# A nanobody against a bacterial acylphosphatase

The surface this nanobody covers on acylphosphatase from Eubacteriales is built mainly from β-strands, with a helix alongside. It presents acidic and basic side chains, nonpolar patches and exposed backbone groups.

Target sequence: MKRYYIIVEGRVQGVGFRYFVQSIAAGYGLTGWVRNLENGMVDMEVQGEDALIHKFMTAVRKGNHFIRVEDYSMKPIALGVDSKFKIKY

Starting nanobody (VHH): EVQLVESGGGLVKPGGSLRLSCAASGFTLGFFRMAWFRQAPGKEREFVSAINVFGKTYYADSVKGRFTISRDNAKNSLYLQMNSLRAEDTAVYYCARREIPGARGPAEGWDYWGQGTLVTVSS

The two are predicted to dock like this:
Amino acid sequence: MKRYYIIVEGRVQGVGFRYFVQSIAAGYGLTGWVRNLENGMVDMEVQGEDALIHKFMTAVRKGNHFIRVEDYSMKPIALGVDSKFKIKY
Amino acid sequence: EVQLVESGGGLVKPGGSLRLSCAASGFTLGFFRMAWFRQAPGKEREFVSAINVFGKTYYADSVKGRFTISRDNAKNSLYLQMNSLRAEDTAVYYCARREIPGARGPAEGWDYWGQGTLVTVSS
Repeated sequence: MKRYYIIVEGRVQGVGFRYFVQSIAAGYGLTGWVRNLENGMVDMEVQGEDALIHKFMTAVRKGNHFIRVEDYSMKPIALGVDSKFKIKY
Repeated sequence: EVQLVESGGGLVKPGGSLRLSCAASGFTLGFFRMAWFRQAPGKEREFVSAINVFGKTYYADSVKGRFTISRDNAKNSLYLQMNSLRAEDTAVYYCARREIPGARGPAEGWDYWGQGTLVTVSS
């Protein structure tokens, strides 16, 4: 069980990215949150099995024809308490 | 504890080469944008090169074609190959990790720095 703080940059706001992230996280049974930042980036906290988090990140960084992930950072943090993966406003 | 330790600096003649290393501990280097900076005596610290998590590289105009940034994720290390060295390349070289910005912060910043390694290019 691991938890990461992740920040993502690229074409990731106004293109359905937060819902894309939430859908993938739910499919792997991961918990946490994702939100837009004022600087145009997106940040998130993701918790679950470490192997599944890395699969999640592989899918997220691939994006789609609207979403383009150009860079990210991924930092381990203390475990938290979440029942689901939510979009945070 | 996050640490960055540079090595490989020294005295070299103009036209020579050096390879700098930066050993990271306390974090996974491949999860962050990493950079090299340098500071010559009496000057402000300046950007030299960066590498992002996808392996895309960035260079200051003054070093393009002469310097190559790379990393080895298995060794958790960052490198700077410096070729065709010039007197103006004389500086203390620093390895840096990208700061994770806050909700309102700037998009770019650096939160951990090594202590530096001195490169002297002199006849």

Residues are numbered sequentially along each chain, not by an antibody scheme. At the start, the binder's CDR1 and CDR2 loops lie along the target stretch from Val69 to Lys75 and reach the helical residues His54 and Arg61, while CDR3 extends over target Ile7, Glu9 and Met41. All structures and changes in binding described here are computed, not measured. Each mutant is made from, and compared with, the best design so far, called the reference.

## 1. Phe31 to Met

Binder Phe31, in CDR1, rests against target His54 and Met74 and shares a backbone hydrogen bond with Met74. Its edit to Met is disfavored by the calculation. The mutant cannot be placed reliably, so a need for a flat ring here is only an inference.

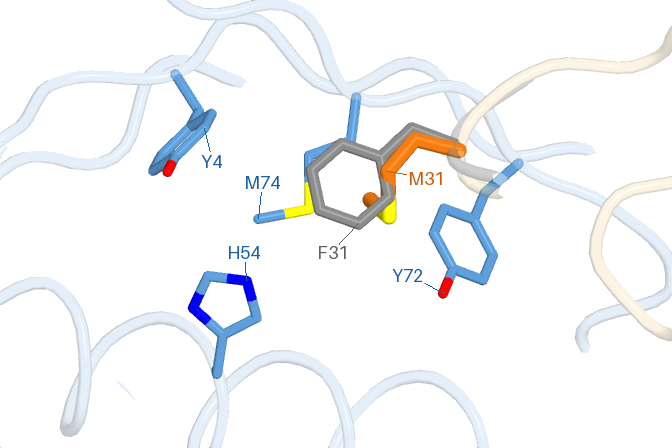
Phe31 to Met, overlaid on the reference pose, with the old side chain gray, the new one orange, and target Tyr4, His54, Tyr72 and Met74 blue. Dashes in these pictures mark polar contacts in a single prediction; the text goes by what most predictions agree on, which may be fewer bonds.

## 2. Arg98 to Leu and Pro106 to Ser

In CDR3, Arg98 forms salt bridges with target Glu9 and Asp71, while Pro106 has no lasting contact. With Leu and Ser in their places, the predicted effect is negative. No dependable pose emerges. Lost charge pairing or a looser loop could be responsible, but the edits cannot be separated.

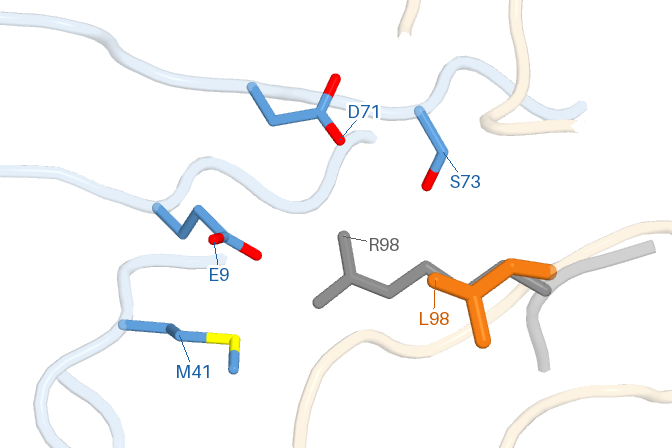
Arg98 to Leu, with target Glu9, Met41, Asp71 and Ser73.

## 3. Val53 to Thr

Val53, in CDR2, touches target Asp71 and Tyr72 and hydrogen-bonds to Asp71 through its backbone. The calculation strongly favors Thr, and this mutant becomes the reference. Thr keeps the backbone bond and the contact with Tyr72, and adds hydrogen bonds to Asp71 and the Tyr72 backbone. Exchanging a methyl for a hydroxyl probably satisfies these polar groups with little change of shape.

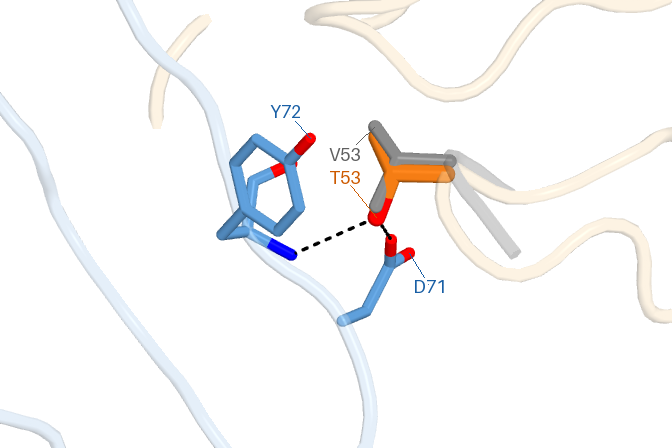
Val53 to Thr, beside target Asp71 and Tyr72.

## 4. Thr53 to Asp

The new Thr53, hydrogen-bonded to target Asp71 and Tyr72, is changed to Asp. The predicted effect is strongly negative, and the binder's position becomes uncertain. A carboxylate cannot donate hydrogen bonds as a hydroxyl does, and it would probably repel Asp71.

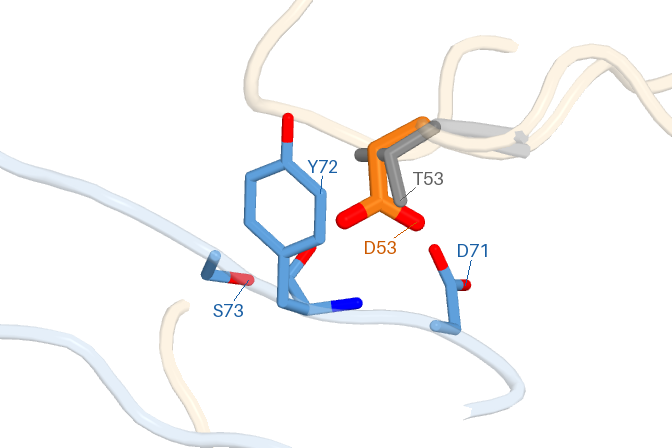
Thr53 to Asp, overlaid on the reference pose, with target Asp71, Tyr72 and Ser73.

## 5. Phe54 to His

Binder Phe54, also in CDR2, lies against target Arg61 and the run from Val69 to Tyr72. His in its place is strongly disfavored by the calculation. There is no trustworthy pose to inspect, but a smaller, more polar ring may be a poor cover for the nonpolar parts of this patch.

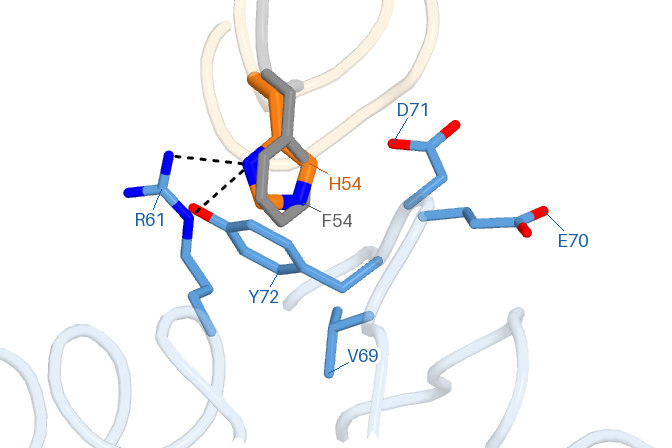
Phe54 to His, with target Arg61 and Val69 through Tyr72.

## 6. Arg33 to Lys

In the reference, Arg33 of CDR1 forms a salt bridge with target Asp71. The edit to Lys has a negative predicted effect, so Arg stays. Lys only grazes Asp71, which suggests that the shorter side chain cannot replace the guanidinium group in this setting, despite having the same charge.

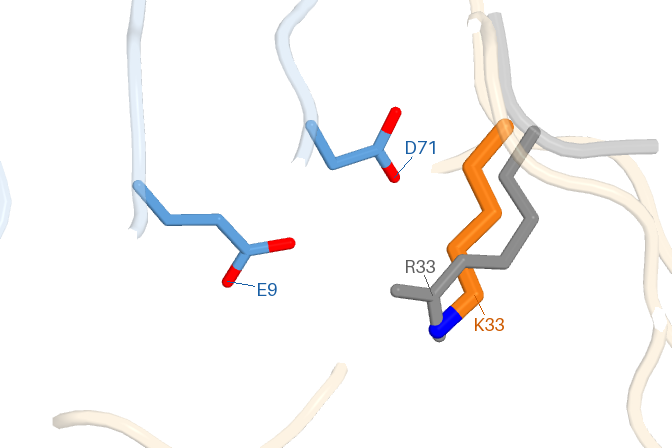
Arg33 to Lys, near target Glu9 and Asp71.

## 7. Phe54 to Met

Phe54, still against target Arg61 and Val69 through Tyr72, now becomes Met. The calculation favors this mutant, which becomes the reference.

Met keeps contact with Arg61, Glu70 and Tyr72, and CDR3 changes partners. Binder Glu99 gains a backbone hydrogen bond to target Ser73 and a salt bridge with Lys75, and binder Pro101 meets Asp71. Meanwhile, binder Arg98 loses both salt bridges and Ile100 leaves target Lys75. A flexible nonpolar side chain may let the loops settle differently, so the benefit need not be local.

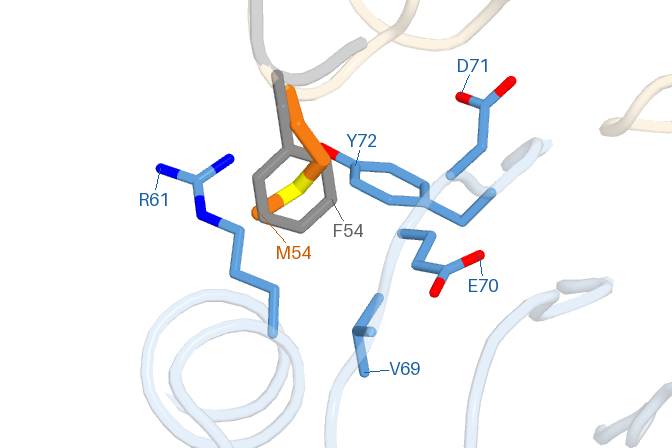
Phe54 to Met, with target Arg61 and Val69 through Tyr72.

## 8. Ala103 to Lys and Arg104 to Gln

In CDR3, Ala103 only brushes target Glu9, and Arg104, paired with target Glu38 at the start, now has no stable partner. Changing them to Lys and Gln has a positive predicted effect, and both edits are carried forward. Neither new residue makes a persistent contact, so the contacts do not explain the gain or show which edit provides it.

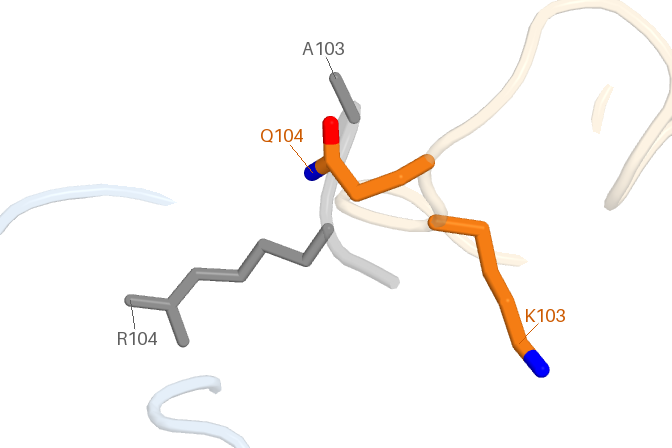
Ala103 to Lys and Arg104 to Gln, with the earlier binder overlaid on the new pose and no target residue near enough to draw.

## 9. Arg33 to Lys

In the present reference, binder Arg33 forms salt bridges with both Glu9 and Asp71 of the target. This time Lys is favored by the calculation, and it joins the reference.

Lys again hardly reaches Asp71. Binder Pro101 trades target Asp71 for Met41, and binder Gly102 loses a backbone hydrogen bond to Glu9. The nonpolar contact may compensate, although the cause is unclear. The reversal from mutant 6 shows that an edit's predicted value can depend on the rest of the sequence.

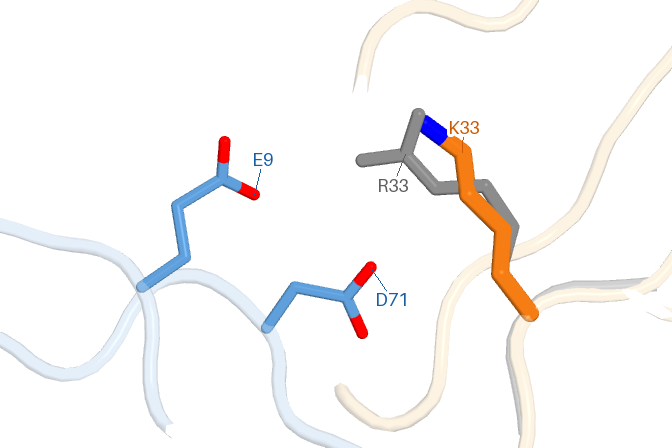
Arg33 to Lys, with target Glu9 and Asp71.

## 10. Thr53 to Asn

Binder Thr53 hydrogen-bonds through its hydroxyl to target Asp71 and the Tyr72 backbone. For Asn, the predicted effect is strongly negative. Asn keeps the other contacts of this position but loses the side-chain bond to Asp71, which binder Pro101 now touches. That missing bond, perhaps with the change of shape, is the likely cost.

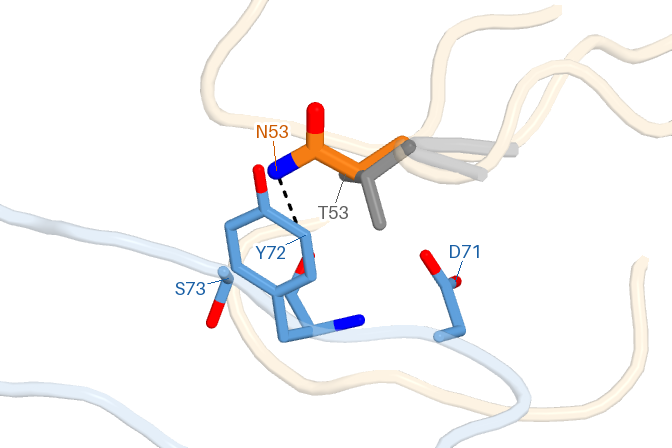
Thr53 to Asn, beside target Asp71, Tyr72 and Ser73.

## 11. Glu99 to Met

Glu99, in CDR3, lies against target Lys75 in a salt bridge, and its backbone bonds to Ser73. The calculation strongly disfavors Met here. Met finds no steady partner, binder Phe32 leaves Lys75, and binder Pro101 leaves Glu9 and Tyr72. The earlier contacts of binder Arg98 and Ile100 return without making up the loss. The charge pair appears to anchor the loop.

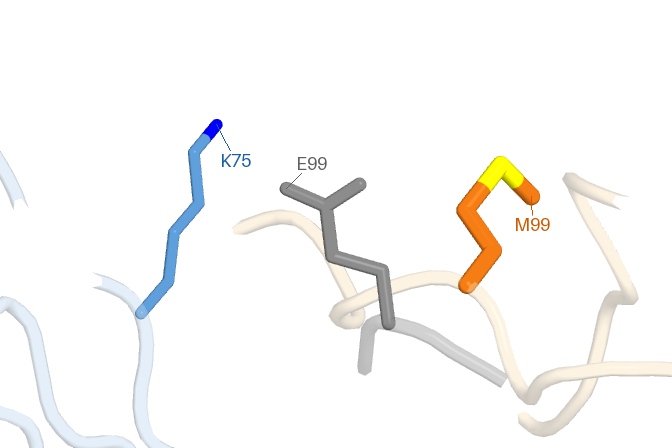
Glu99 to Met, with target Lys75.

## 12. Phe31 to Tyr and Met54 to Leu

Binder Phe31 touches target His54 and Met74, while binder Met54 touches Arg61, Glu70 and Tyr72. With Tyr and Leu introduced together, the predicted effect is neutral, and the reference stands. Tyr hydrogen-bonds to His54 and keeps its contacts with Met74, and Leu has the same neighbors as Met. Both edits may be tolerated, or their effects may cancel.

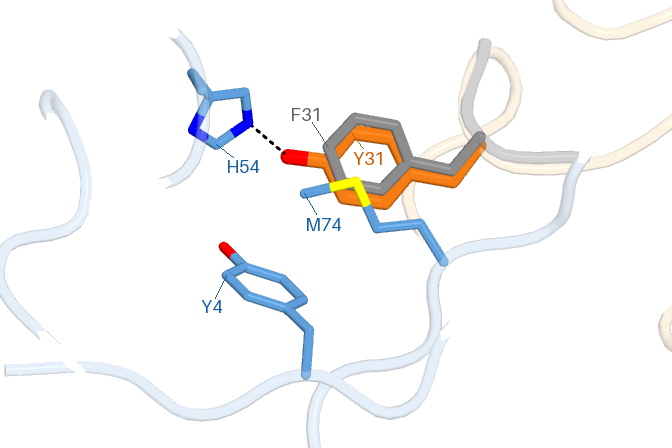
Phe31 to Tyr, with target Tyr4, His54 and Met74.

## 13. Met54 to Arg

Binder Met54, resting on target Arg61, Glu70 and Tyr72, is replaced by Arg. This mutant is strongly disfavored by the calculation and has no well-defined pose. Repulsion from Arg61 is plausible, and together with the His mutant the result suggests a site that prefers nonpolar side chains.

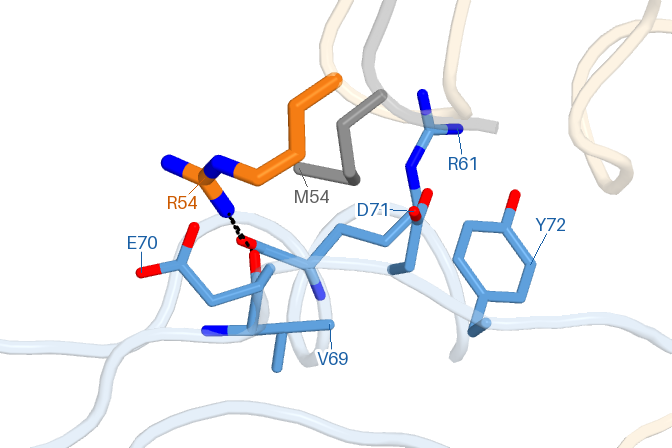
Met54 to Arg, with target Arg61 and Val69 through Tyr72.

## 14. Pro101 to Ile

Pro101, in CDR3, sits among target Ile7, Glu9, Met41 and Tyr72. Its edit to Ile has a large negative predicted effect. Ile makes only glancing contact with Ile7, binder Glu99 loses its bond to target Ser73, and the salt bridges of binder Arg98 reappear. Proline probably supplies a compact shape and a backbone restraint that another nonpolar residue cannot easily match.

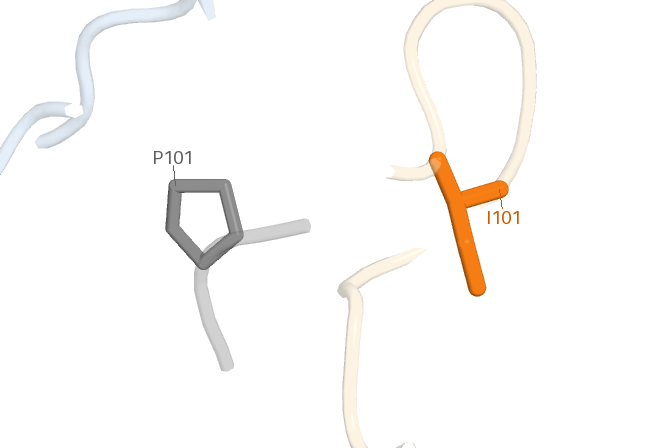
Pro101 to Ile, with the earlier binder overlaid on the new pose and no target residue near enough to draw.

## 15. Asn52 to Lys

Asn52, in CDR2, hydrogen-bonds to the backbone of target Glu70 and lies against Asp71. The calculation strongly disfavors Lys. The new residue still touches Asp71 and gains a salt bridge with target Glu9, but the bond to Glu70 is gone. A charge pair on a long, flexible side chain seems a poor exchange for a short link to the backbone.

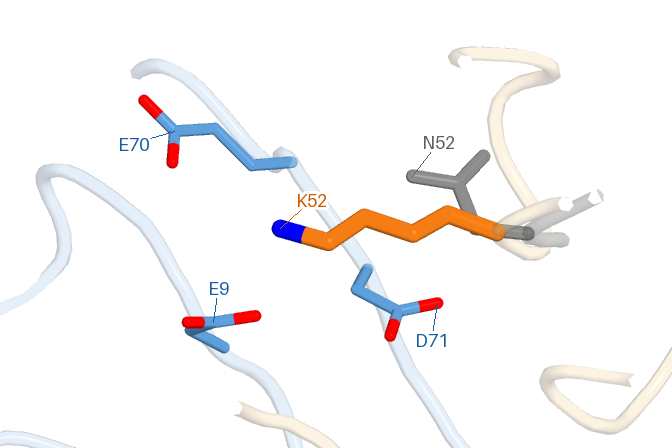
Asn52 to Lys, with target Glu9, Glu70 and Asp71.

## 16. Met54 to Leu

Binder Met54, in contact with target Arg61, Glu70 and Tyr72, becomes Leu with no accompanying edit. The prediction is essentially unchanged, and Met is retained. Leu touches the same residues, so either aliphatic side chain appears to serve. This also implies that Tyr31 makes little difference in mutant 12.

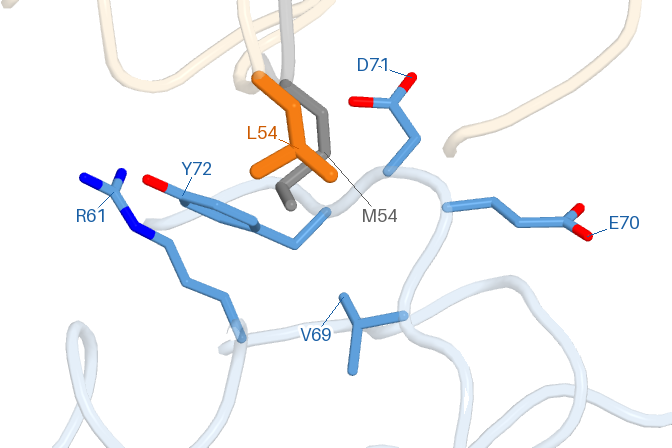
Met54 to Leu, with target Arg61 and Val69 through Tyr72.

## 17. Asn52 to Arg

Binder Asn52, which touches target Asp71 and bonds to the Glu70 backbone, is changed to Arg. The predicted effect is strongly negative. Yet Arg keeps that bond and adds salt bridges with Glu9 and Asp71, so its own contacts do not explain the result. Binder Pro101 moves from target Met41 to Asp71, and binder Ile100 takes up Met41. A long cation, whether Arg or Lys, may be hard to accommodate here.

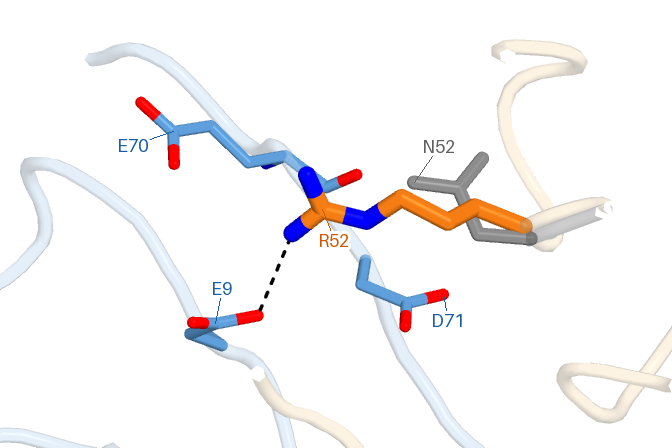
Asn52 to Arg, with target Glu9, Glu70 and Asp71.

## 18. Thr53 to Ser and Pro101 to Leu

Binder Thr53 bonds to target Asp71 and Tyr72, and binder Pro101 touches Ile7, Glu9, Met41 and Tyr72. Ser and Leu together are strongly disfavored by the calculation. The pose shifts, Ser lacks the side-chain bond to Asp71, and Leu holds no lasting contact. Binder Glu99 loses its bonds to Ser73 and Lys75 as Arg98 regains its salt bridges. The losses recall mutants 10 and 14, and either edit could contribute.

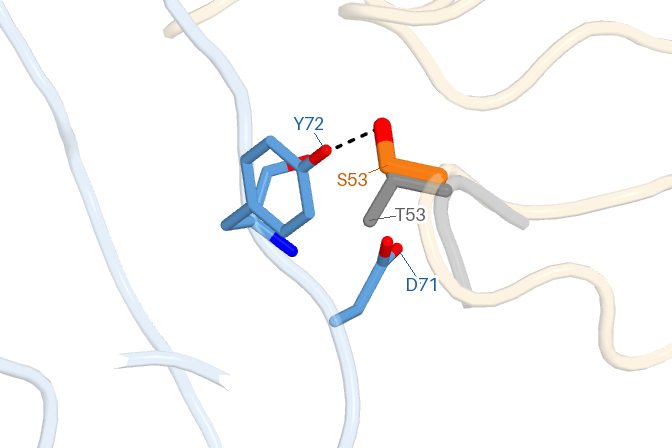
Thr53 to Ser, beside target Asp71 and Tyr72.

## The final design and what the target wants

The best design is mutant 9, which the calculation strongly favors over the start. It carries Arg33 to Lys, Val53 to Thr, Phe54 to Met, Ala103 to Lys and Arg104 to Gln, and its interface is predicted with confidence.

Final sequence: EVQLVESGGGLVKPGGSLRLSCAASGFTLGFFKMAWFRQAPGKEREFVSAINTMGKTYYADSVKGRFTISRDNAKNSLYLQMNSLRAEDTAVYYCARREIPGKQGPAEGWDYWGQGTLVTVSS

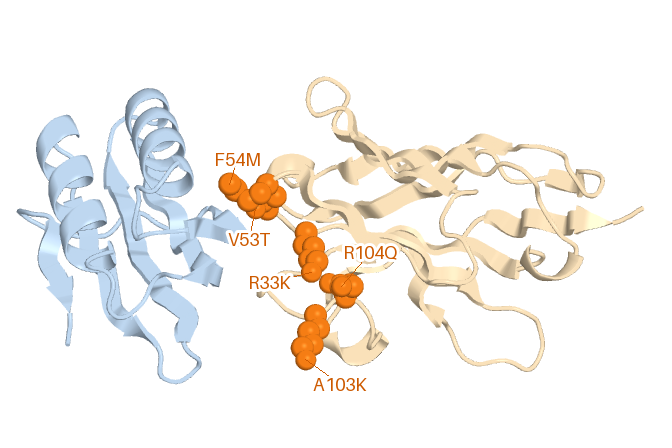
The final complex, with the target pale blue, the binder pale orange and the side chains that differ from the start as orange spheres.

The predictions favor a binder that follows the target strand from Glu70 to Lys75 with well-placed hydrogen bonds. In CDR2, this means a short, neutral Asn52, a Thr53 whose hydroxyl reaches both Asp71 and the Tyr72 backbone, and an aliphatic Met or Leu at position 54. In CDR1, they favor Phe or Tyr at position 31, while Phe32, never edited, covers target Ser73 and Lys75. In CDR3, they favor an acidic Glu99 opposite Lys75 and a compact Pro101 against target Ile7, Met41 and Tyr72.

They disfavor long cations at binder position 52, Asp or Asn at 53, His or Arg at 54, Met at 31 or 99, and a larger branched residue at 101. Salt bridges to target Glu9 and Asp71 are a poor guide: several disfavored mutants gain them, and the final design has none. Lys33 is favored only after the edits at 54, 103 and 104, so an edit rejected once can be worth revisiting when the interface has changed.